Designing a minibinder against a DUF3788 family protein

The target was a bacterial DUF3788 family protein.

Target sequence: MEWSILYGSDNQPAFKQIDEYVNNELWQGLNTYLQEAYDIFPKLSYSRCSMQPGWNVKYQKSGKSLCTLYPMQNSFIALVVIGNKEAVEADMLIPSCSEYTKTIYQNTAFSLGGRWLMLQVSEQSVLQDVINLIQIRVKPKENSKR

Starting binder sequence: QTLEEMIRDFIRGARDIHDRMRRIRRRNALLGGGGHFTHRQREQIKADELEDDNILQELWFMFQYLLARATPAQQRRIFDAIDYYFPYNQ

All structures and binding outcomes here were computed rather than measured, so experiments might show something different.

1. The first mutant carried Asp53Ser, in the binder's second helix, where the aspartate only grazed target Lys58 and Ser65. It came out level in the prediction, so the starting sequence remained the working design. The serine lay marginally against target Ser65 and Trp116, and binder Asn54 lost its hydrogen bond to target Lys58. Neither that bond nor the aspartate seemed to contribute much in this setting.

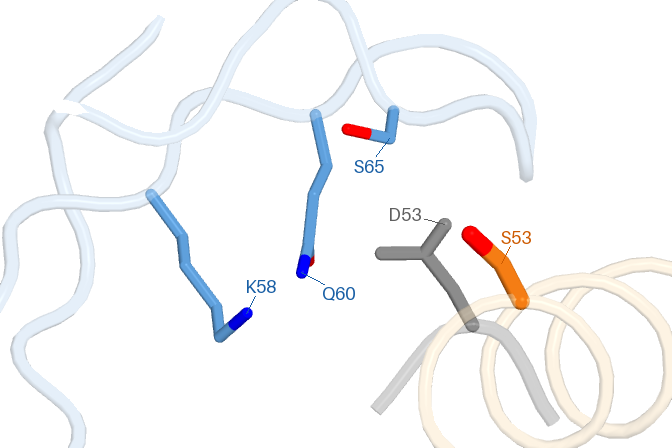
Binder change Asp53Ser, with the old side chain in gray, the new one in orange, and target Lys58, Gln60 and Ser65 in blue. These views use one predicted model apiece and draw its polar contacts as dashes; the text follows the consensus of the predictions, so the two can differ.

2. Met62Glu replaced a helix 2 methionine that had no lasting contact with the target. The change was predicted to boost binding and entered the working design. The glutamate found no stable partner either, but other contacts shifted: binder Asp53 formed a salt bridge with target Arg137, binder Phe61 and Tyr65 reached target Leu79 and Ser50 respectively, and binder Asn54 lost its hydrogen bond to target Lys58. The benefit may have been indirect, arising from how the helix sat.

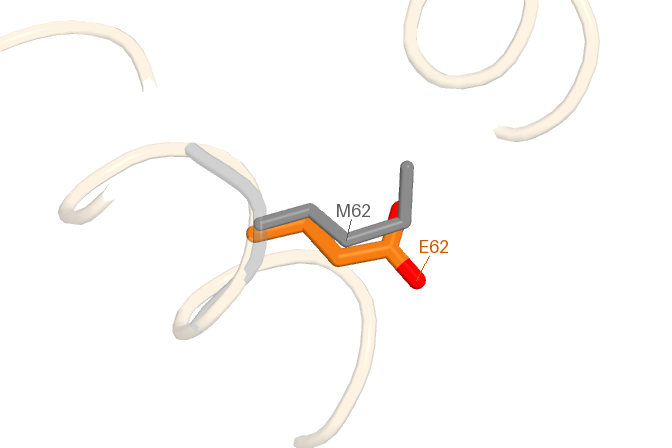
Binder change Met62Glu, with no target residue near enough to be drawn.

3. Glu58Asn removed a negative charge from helix 2, at a position without a consistent target partner. Predicted binding held steady, and the change was set aside. The asparagine also stayed unengaged, while binder Tyr65 lost touch with target Ser50. An acid was apparently not required here.

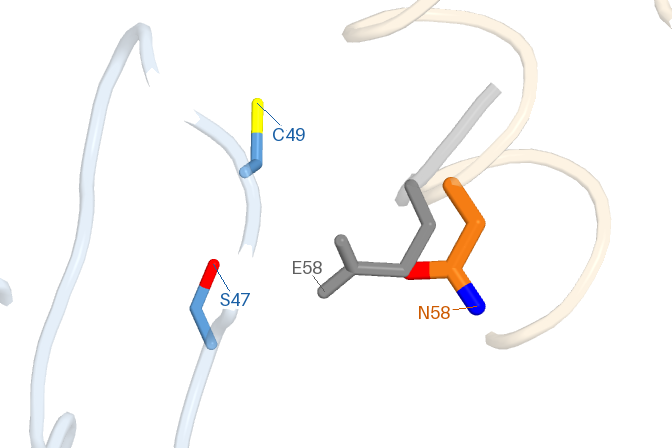
Binder change Glu58Asn, with target Ser47 and Cys49.

4. In the loop near the binder's C-terminus, Tyr88His altered a residue that rested against target Phe110. The mutant was about as likely to bind, by the model, and was not kept. Histidine met the same phenylalanine, suggesting that a smaller, more polar ring could serve.

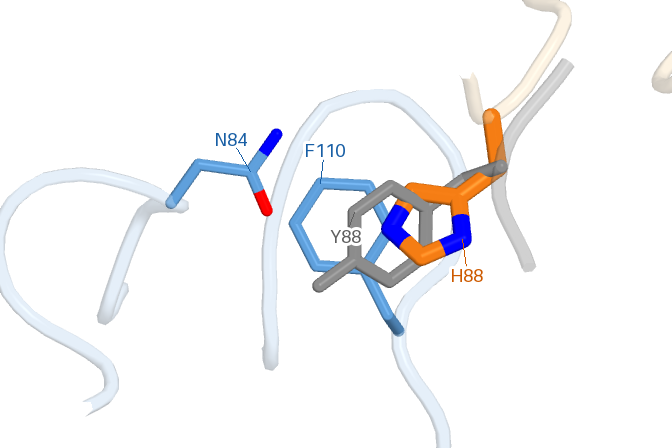
Binder change Tyr88His, with target Asn84 and Phe110.

5. Tyr65Phe took the hydroxyl off a helix 2 ring that lay against target Ser50 and Met51. The prediction put it on a par with the working design, which kept its tyrosine. Phenylalanine retained only the Met51 contact. Binder Asn54 and Ile82 gained contacts with target Lys58 and Leu112 respectively, while binder Asp53 lost its salt bridge to target Arg137, so gains and losses may have cancelled.

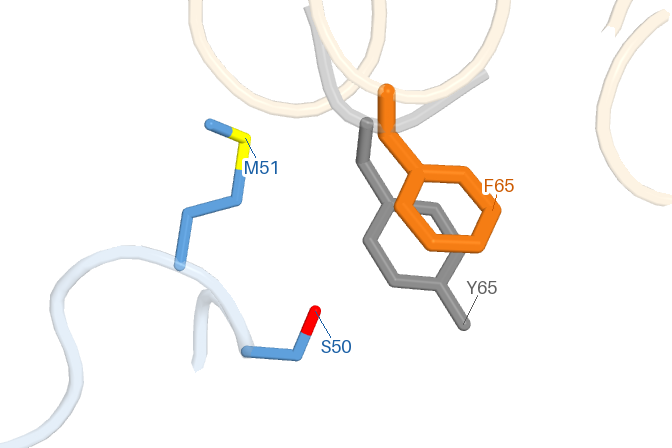
Binder change Tyr65Phe, beside target Ser50 and Met51.

6. Tyr88Ile exchanged the loop ring touching target Phe110 for a branched aliphatic side chain. It came out neither ahead nor behind in the prediction and was dropped. Isoleucine only brushed Phe110, and binder Phe63 lost contact with target Leu112, so both interactions looked dispensable.

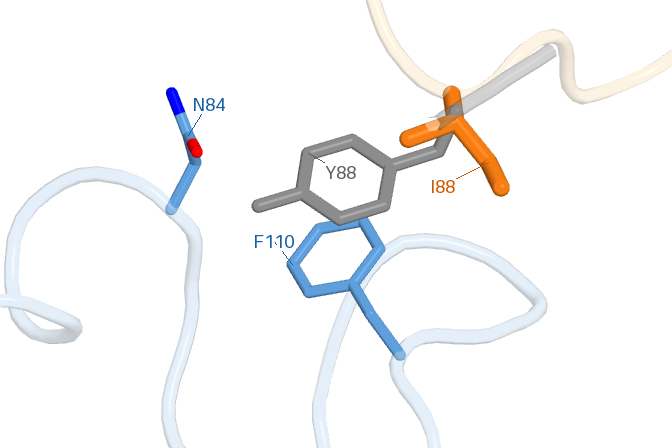
Binder change Tyr88Ile, with target Asn84 and Phe110.

7. Tyr88Pro put proline, which restricts the backbone, in place of the same tyrosine beside target Phe110. The mutant was a comparable predicted binder, and the working design stood. Proline made no persistent target contact; binder Phe61 gained one with target Met51, and binder Phe63 parted from target Leu112. The interface evidently depended little on this loop side chain.

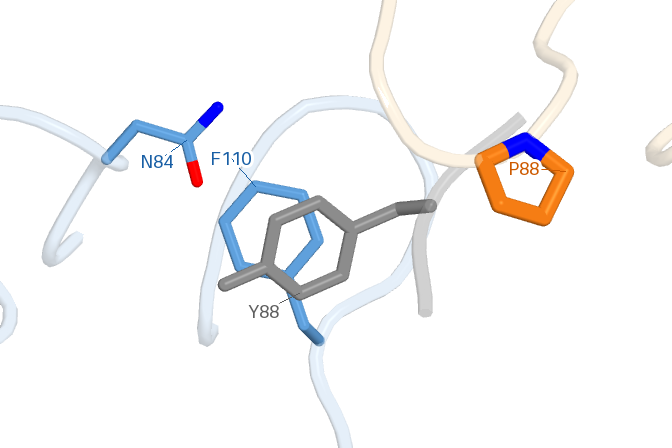
Binder change Tyr88Pro, with target Asn84 and Phe110.

8. Glu58Lys reversed the charge of the helix 2 glutamate, which had no regular contact with the target. This mutant was less likely to bind, by the model, and was discarded. It could not be placed reliably on the target, leaving no contacts to interpret. Since neutral asparagine had been tolerated, the likelier problem was lysine's positive charge or length, rather than loss of the acid.

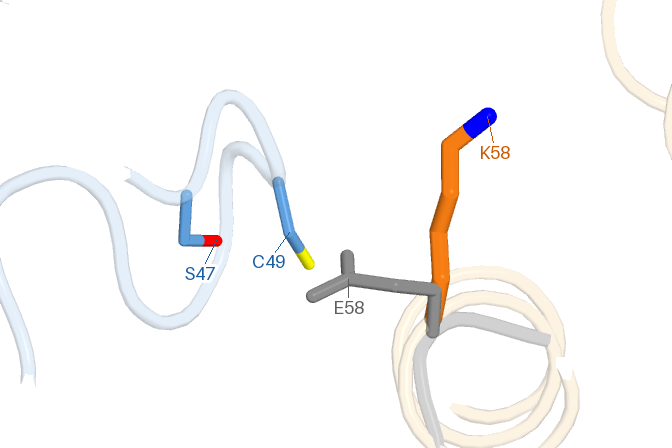
Binder change Glu58Lys, with target Ser47 and Cys49.

9. Tyr88Phe removed just the hydroxyl from the loop residue that leaned on target Phe110. Predicted binding was essentially unchanged, and tyrosine stayed. The phenylalanine preserved the contact, as would be expected if the ring provided it.

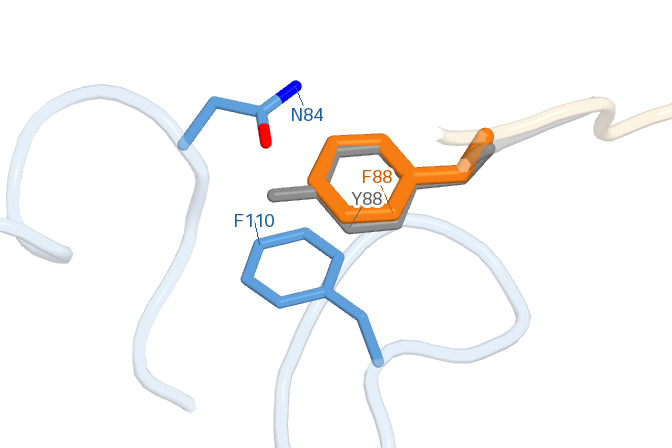
Binder change Tyr88Phe, with target Asn84 and Phe110.

10. Leu50Ala shortened a helix 2 side chain that sat against target Gln60. The prediction was a near tie, and leucine was retained. The alanine residue engaged Gln60 through a backbone hydrogen bond, while binder Glu49 and Asp53 settled against target Gly63 and Ser65 respectively. These contacts may have made up for the missing bulk.

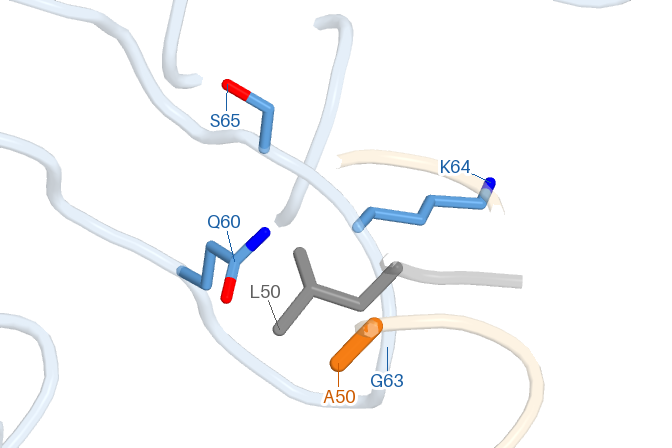
Binder change Leu50Ala, among target Gln60, Gly63, Lys64 and Ser65.

11. Tyr88Thr placed a small polar residue where the loop tyrosine had met target Phe110. By the model, binding was about as likely as before, so the change was not adopted. Threonine scarcely reached Phe110, and binder Gln57 added packing against target Thr68. A large side chain again seemed unnecessary at this position.

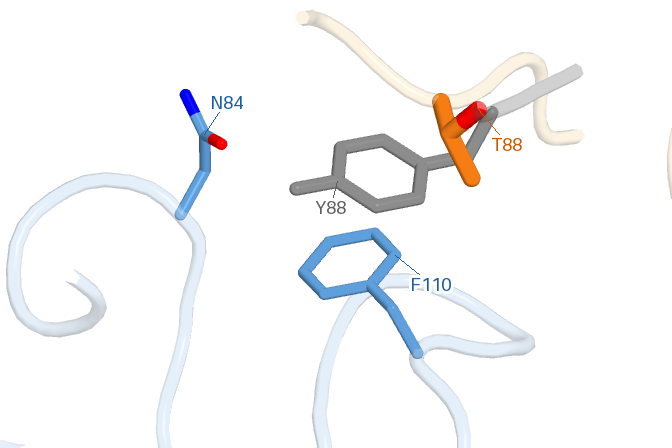
Binder change Tyr88Thr, with target Asn84 and Phe110.

12. Gln57Tyr changed a helix 2 glutamine that hydrogen-bonded to target Thr68 and Tyr70 and nestled against target Leu79 and Trp116, all in strands. The mutant was a poorer predicted binder, and glutamine stayed. No trustworthy bound arrangement emerged. Glutamine's slim amide can both donate and accept hydrogen bonds, and a bulky, rigid ring probably could not reproduce that geometry in the same space.

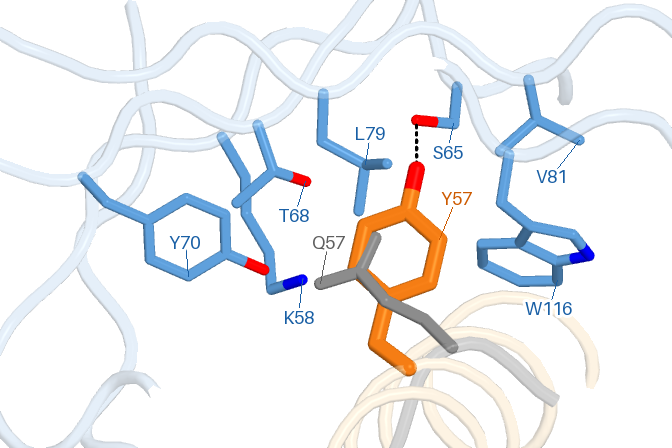
Binder change Gln57Tyr, with target residues including Thr68, Tyr70, Leu79 and Trp116.

13. Tyr88Gln swapped the loop ring lying on target Phe110 for a flexible amide. It made no appreciable difference to predicted binding and was left out. Glutamine also lay against Phe110, suggesting that this contact did not demand an aromatic partner.

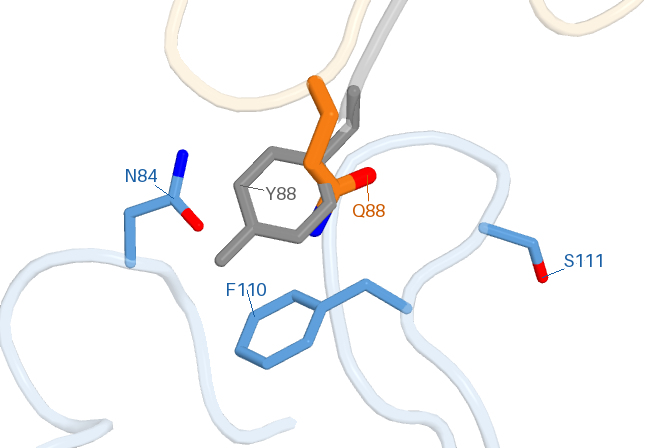
Binder change Tyr88Gln, with target Asn84, Phe110 and Ser111.

14. Trp60Tyr shrank a helix 2 aromatic that was seated against target Leu112, Trp116 and Met118. The mutant roughly matched the working design in the prediction, so tryptophan remained. Tyrosine kept Leu112 and Trp116 but no longer reached Met118. The smaller ring presumably still covered enough of this hydrophobic patch.

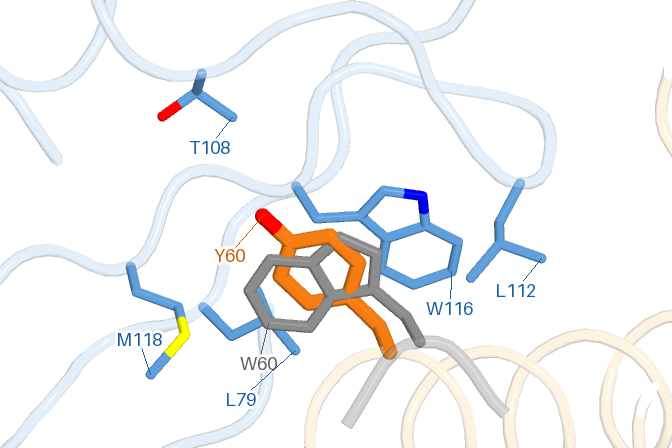
Binder change Trp60Tyr, with target residues including Leu112, Trp116 and Met118.

15. Asp53Glu added one methylene to the helix 2 acid that formed a salt bridge with target Arg137. It came out far ahead in the prediction and joined Met62Glu in the working design. Glutamate kept the salt bridge and added a hydrogen bond to the backbone of target Ser65, while binder Leu50 gained contact with target Lys64. The extra reach probably let it engage both polar partners at once, which neither aspartate nor the earlier serine had done.

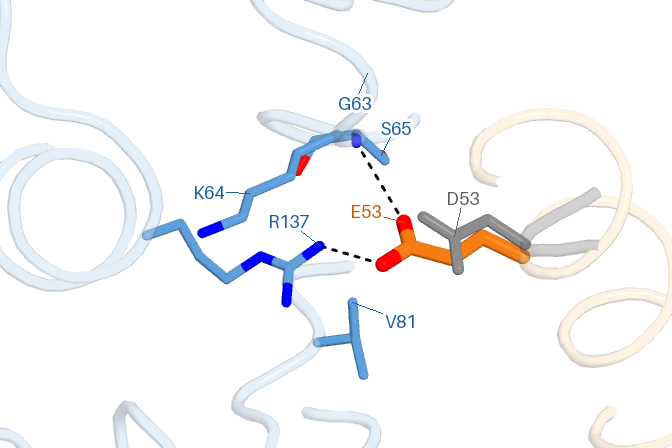
Binder change Asp53Glu, with target residues including Lys64, Ser65 and Arg137.

16. Leu56Ala trimmed a helix 2 leucine that touched target Leu112 and Trp116. Predicted binding stayed close to that of the new working design, which kept leucine. Alanine still met Trp116 but fell short of Leu112, a loss that neighbouring hydrophobic residues may have cushioned.

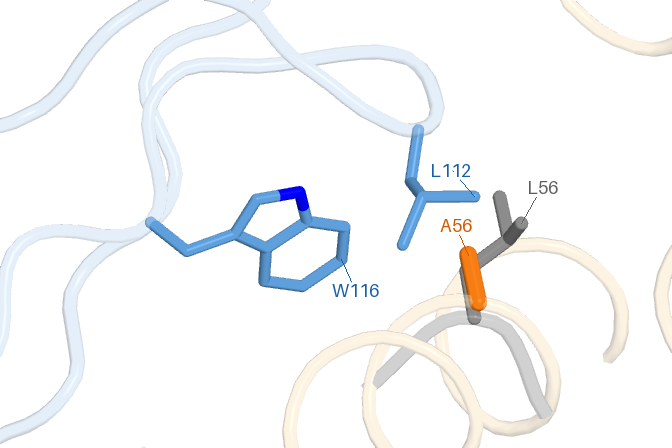
Binder change Leu56Ala, beside target Leu112 and Trp116.

17. Tyr88Phe was tried again, now alongside Glu53, with the loop tyrosine still resting on target Phe110. The mutant finished even in the prediction and was not carried forward. The ring contact survived, so the hydroxyl appeared unimportant in this background too.

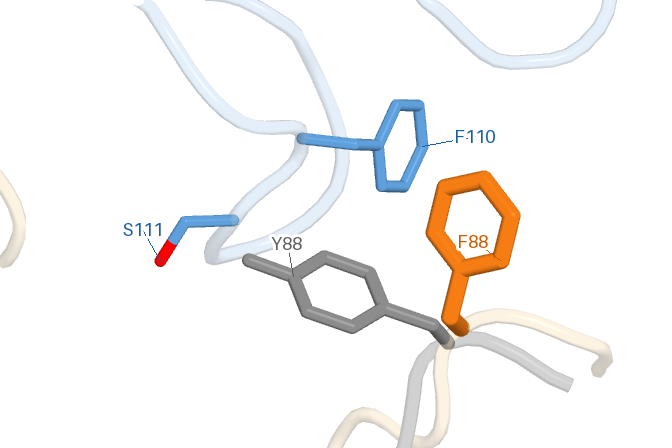
Binder change Tyr88Phe, with target Phe110 and Ser111.

18. Glu49Thr replaced a helix 2 glutamate that only skimmed target Gly63. The change was predicted to diminish binding and was rejected. Threonine was similarly marginal at Gly63, but distant contacts shifted. Binder Ile17 and Met21 reached target Leu112, and Met21 also met target Gly113, while binder Leu56, Tyr65 and Tyr88 lost target Leu112, Ser50 and Phe110 respectively. The local contacts did not explain the result; the lost charge or threonine's weaker helix preference may have altered how the binder sat.

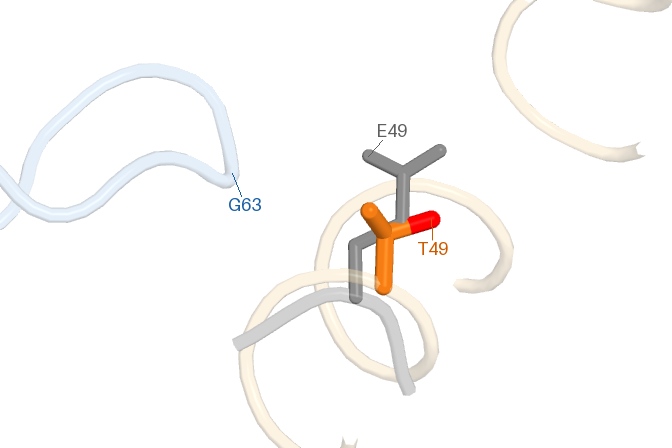
Binder change Glu49Thr, near target Gly63.

19. Phe61Leu substituted a smaller aliphatic side chain for a helix 2 ring surrounded by target Cys49, Met51, Gln52, Tyr70, Leu79 and Met118. The mutant was a better predicted binder and became the working design. Leucine gave up Gln52 and Tyr70 but kept the rest. Binder Glu62 now hydrogen-bonded to both the backbone and side chain of target Ser50, binder Glu53 met target Val81, and binder Tyr88 left target Phe110. Leucine may have fitted the hydrophobic pocket more comfortably, letting the helix settle toward its polar partners.

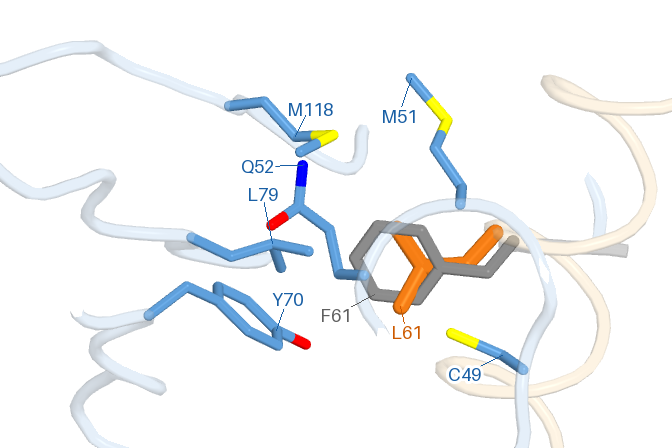
Binder change Phe61Leu, among target Cys49, Met51, Gln52, Tyr70, Leu79 and Met118.

The best design overall combined Asp53Glu, Phe61Leu and Met62Glu. It came out far ahead of the starting sequence in the prediction, with a confidently modelled interface.

Final binder sequence: QTLEEMIRDFIRGARDIHDRMRRIRRRNALLGGGGHFTHRQREQIKADELEDENILQELWLEFQYLLARATPAQQRRIFDAIDYYFPYNQ

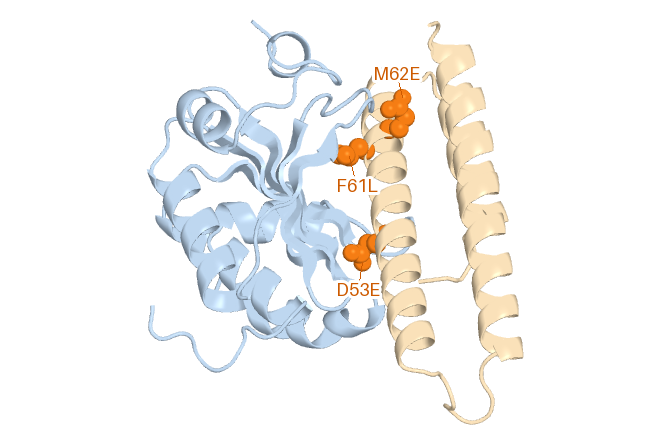
The whole final complex, with the target in pale blue, the binder in pale orange, and side chains that differ from the start as orange spheres.

Against this target, the predictions favored a helix that laid hydrophobic side chains across the strands and adjoining loops, with polar residues of suitable reach among them. Binder position 53 did best with glutamate, which linked target Arg137 and the Ser65 backbone. Position 57 favored glutamine over tyrosine, with hydrogen bonds to target Thr68 and Tyr70. Position 62 favored glutamate over methionine, although its bonds to target Ser50 appeared only once leucine occupied position 61.

The hydrophobic centre comprised binder Leu61, against target Cys49, Met51, Leu79 and Met118, and binder Leu56 and Trp60, against target Leu112 and Trp116. Binder Leu59, Phe63, Ile82 and Phe86 also gathered around target Leu112, though they were never varied. Greater bulk was not automatically rewarded: leucine surpassed phenylalanine at 61, and alanine at 56 and tyrosine at 60 were each tolerated. Toward the edges, binder position 50 accepted alanine, 65 accepted phenylalanine, and 88 accepted everything tried.

The predictions argued against tyrosine at binder position 57, lysine at 58 and threonine at 49. The glutamates at 49 and 58 had little direct contact when they were changed, though Glu58 hydrogen-bonded to target Ser47 in the final model. Sparse contact alone therefore did not mark a position as free to change.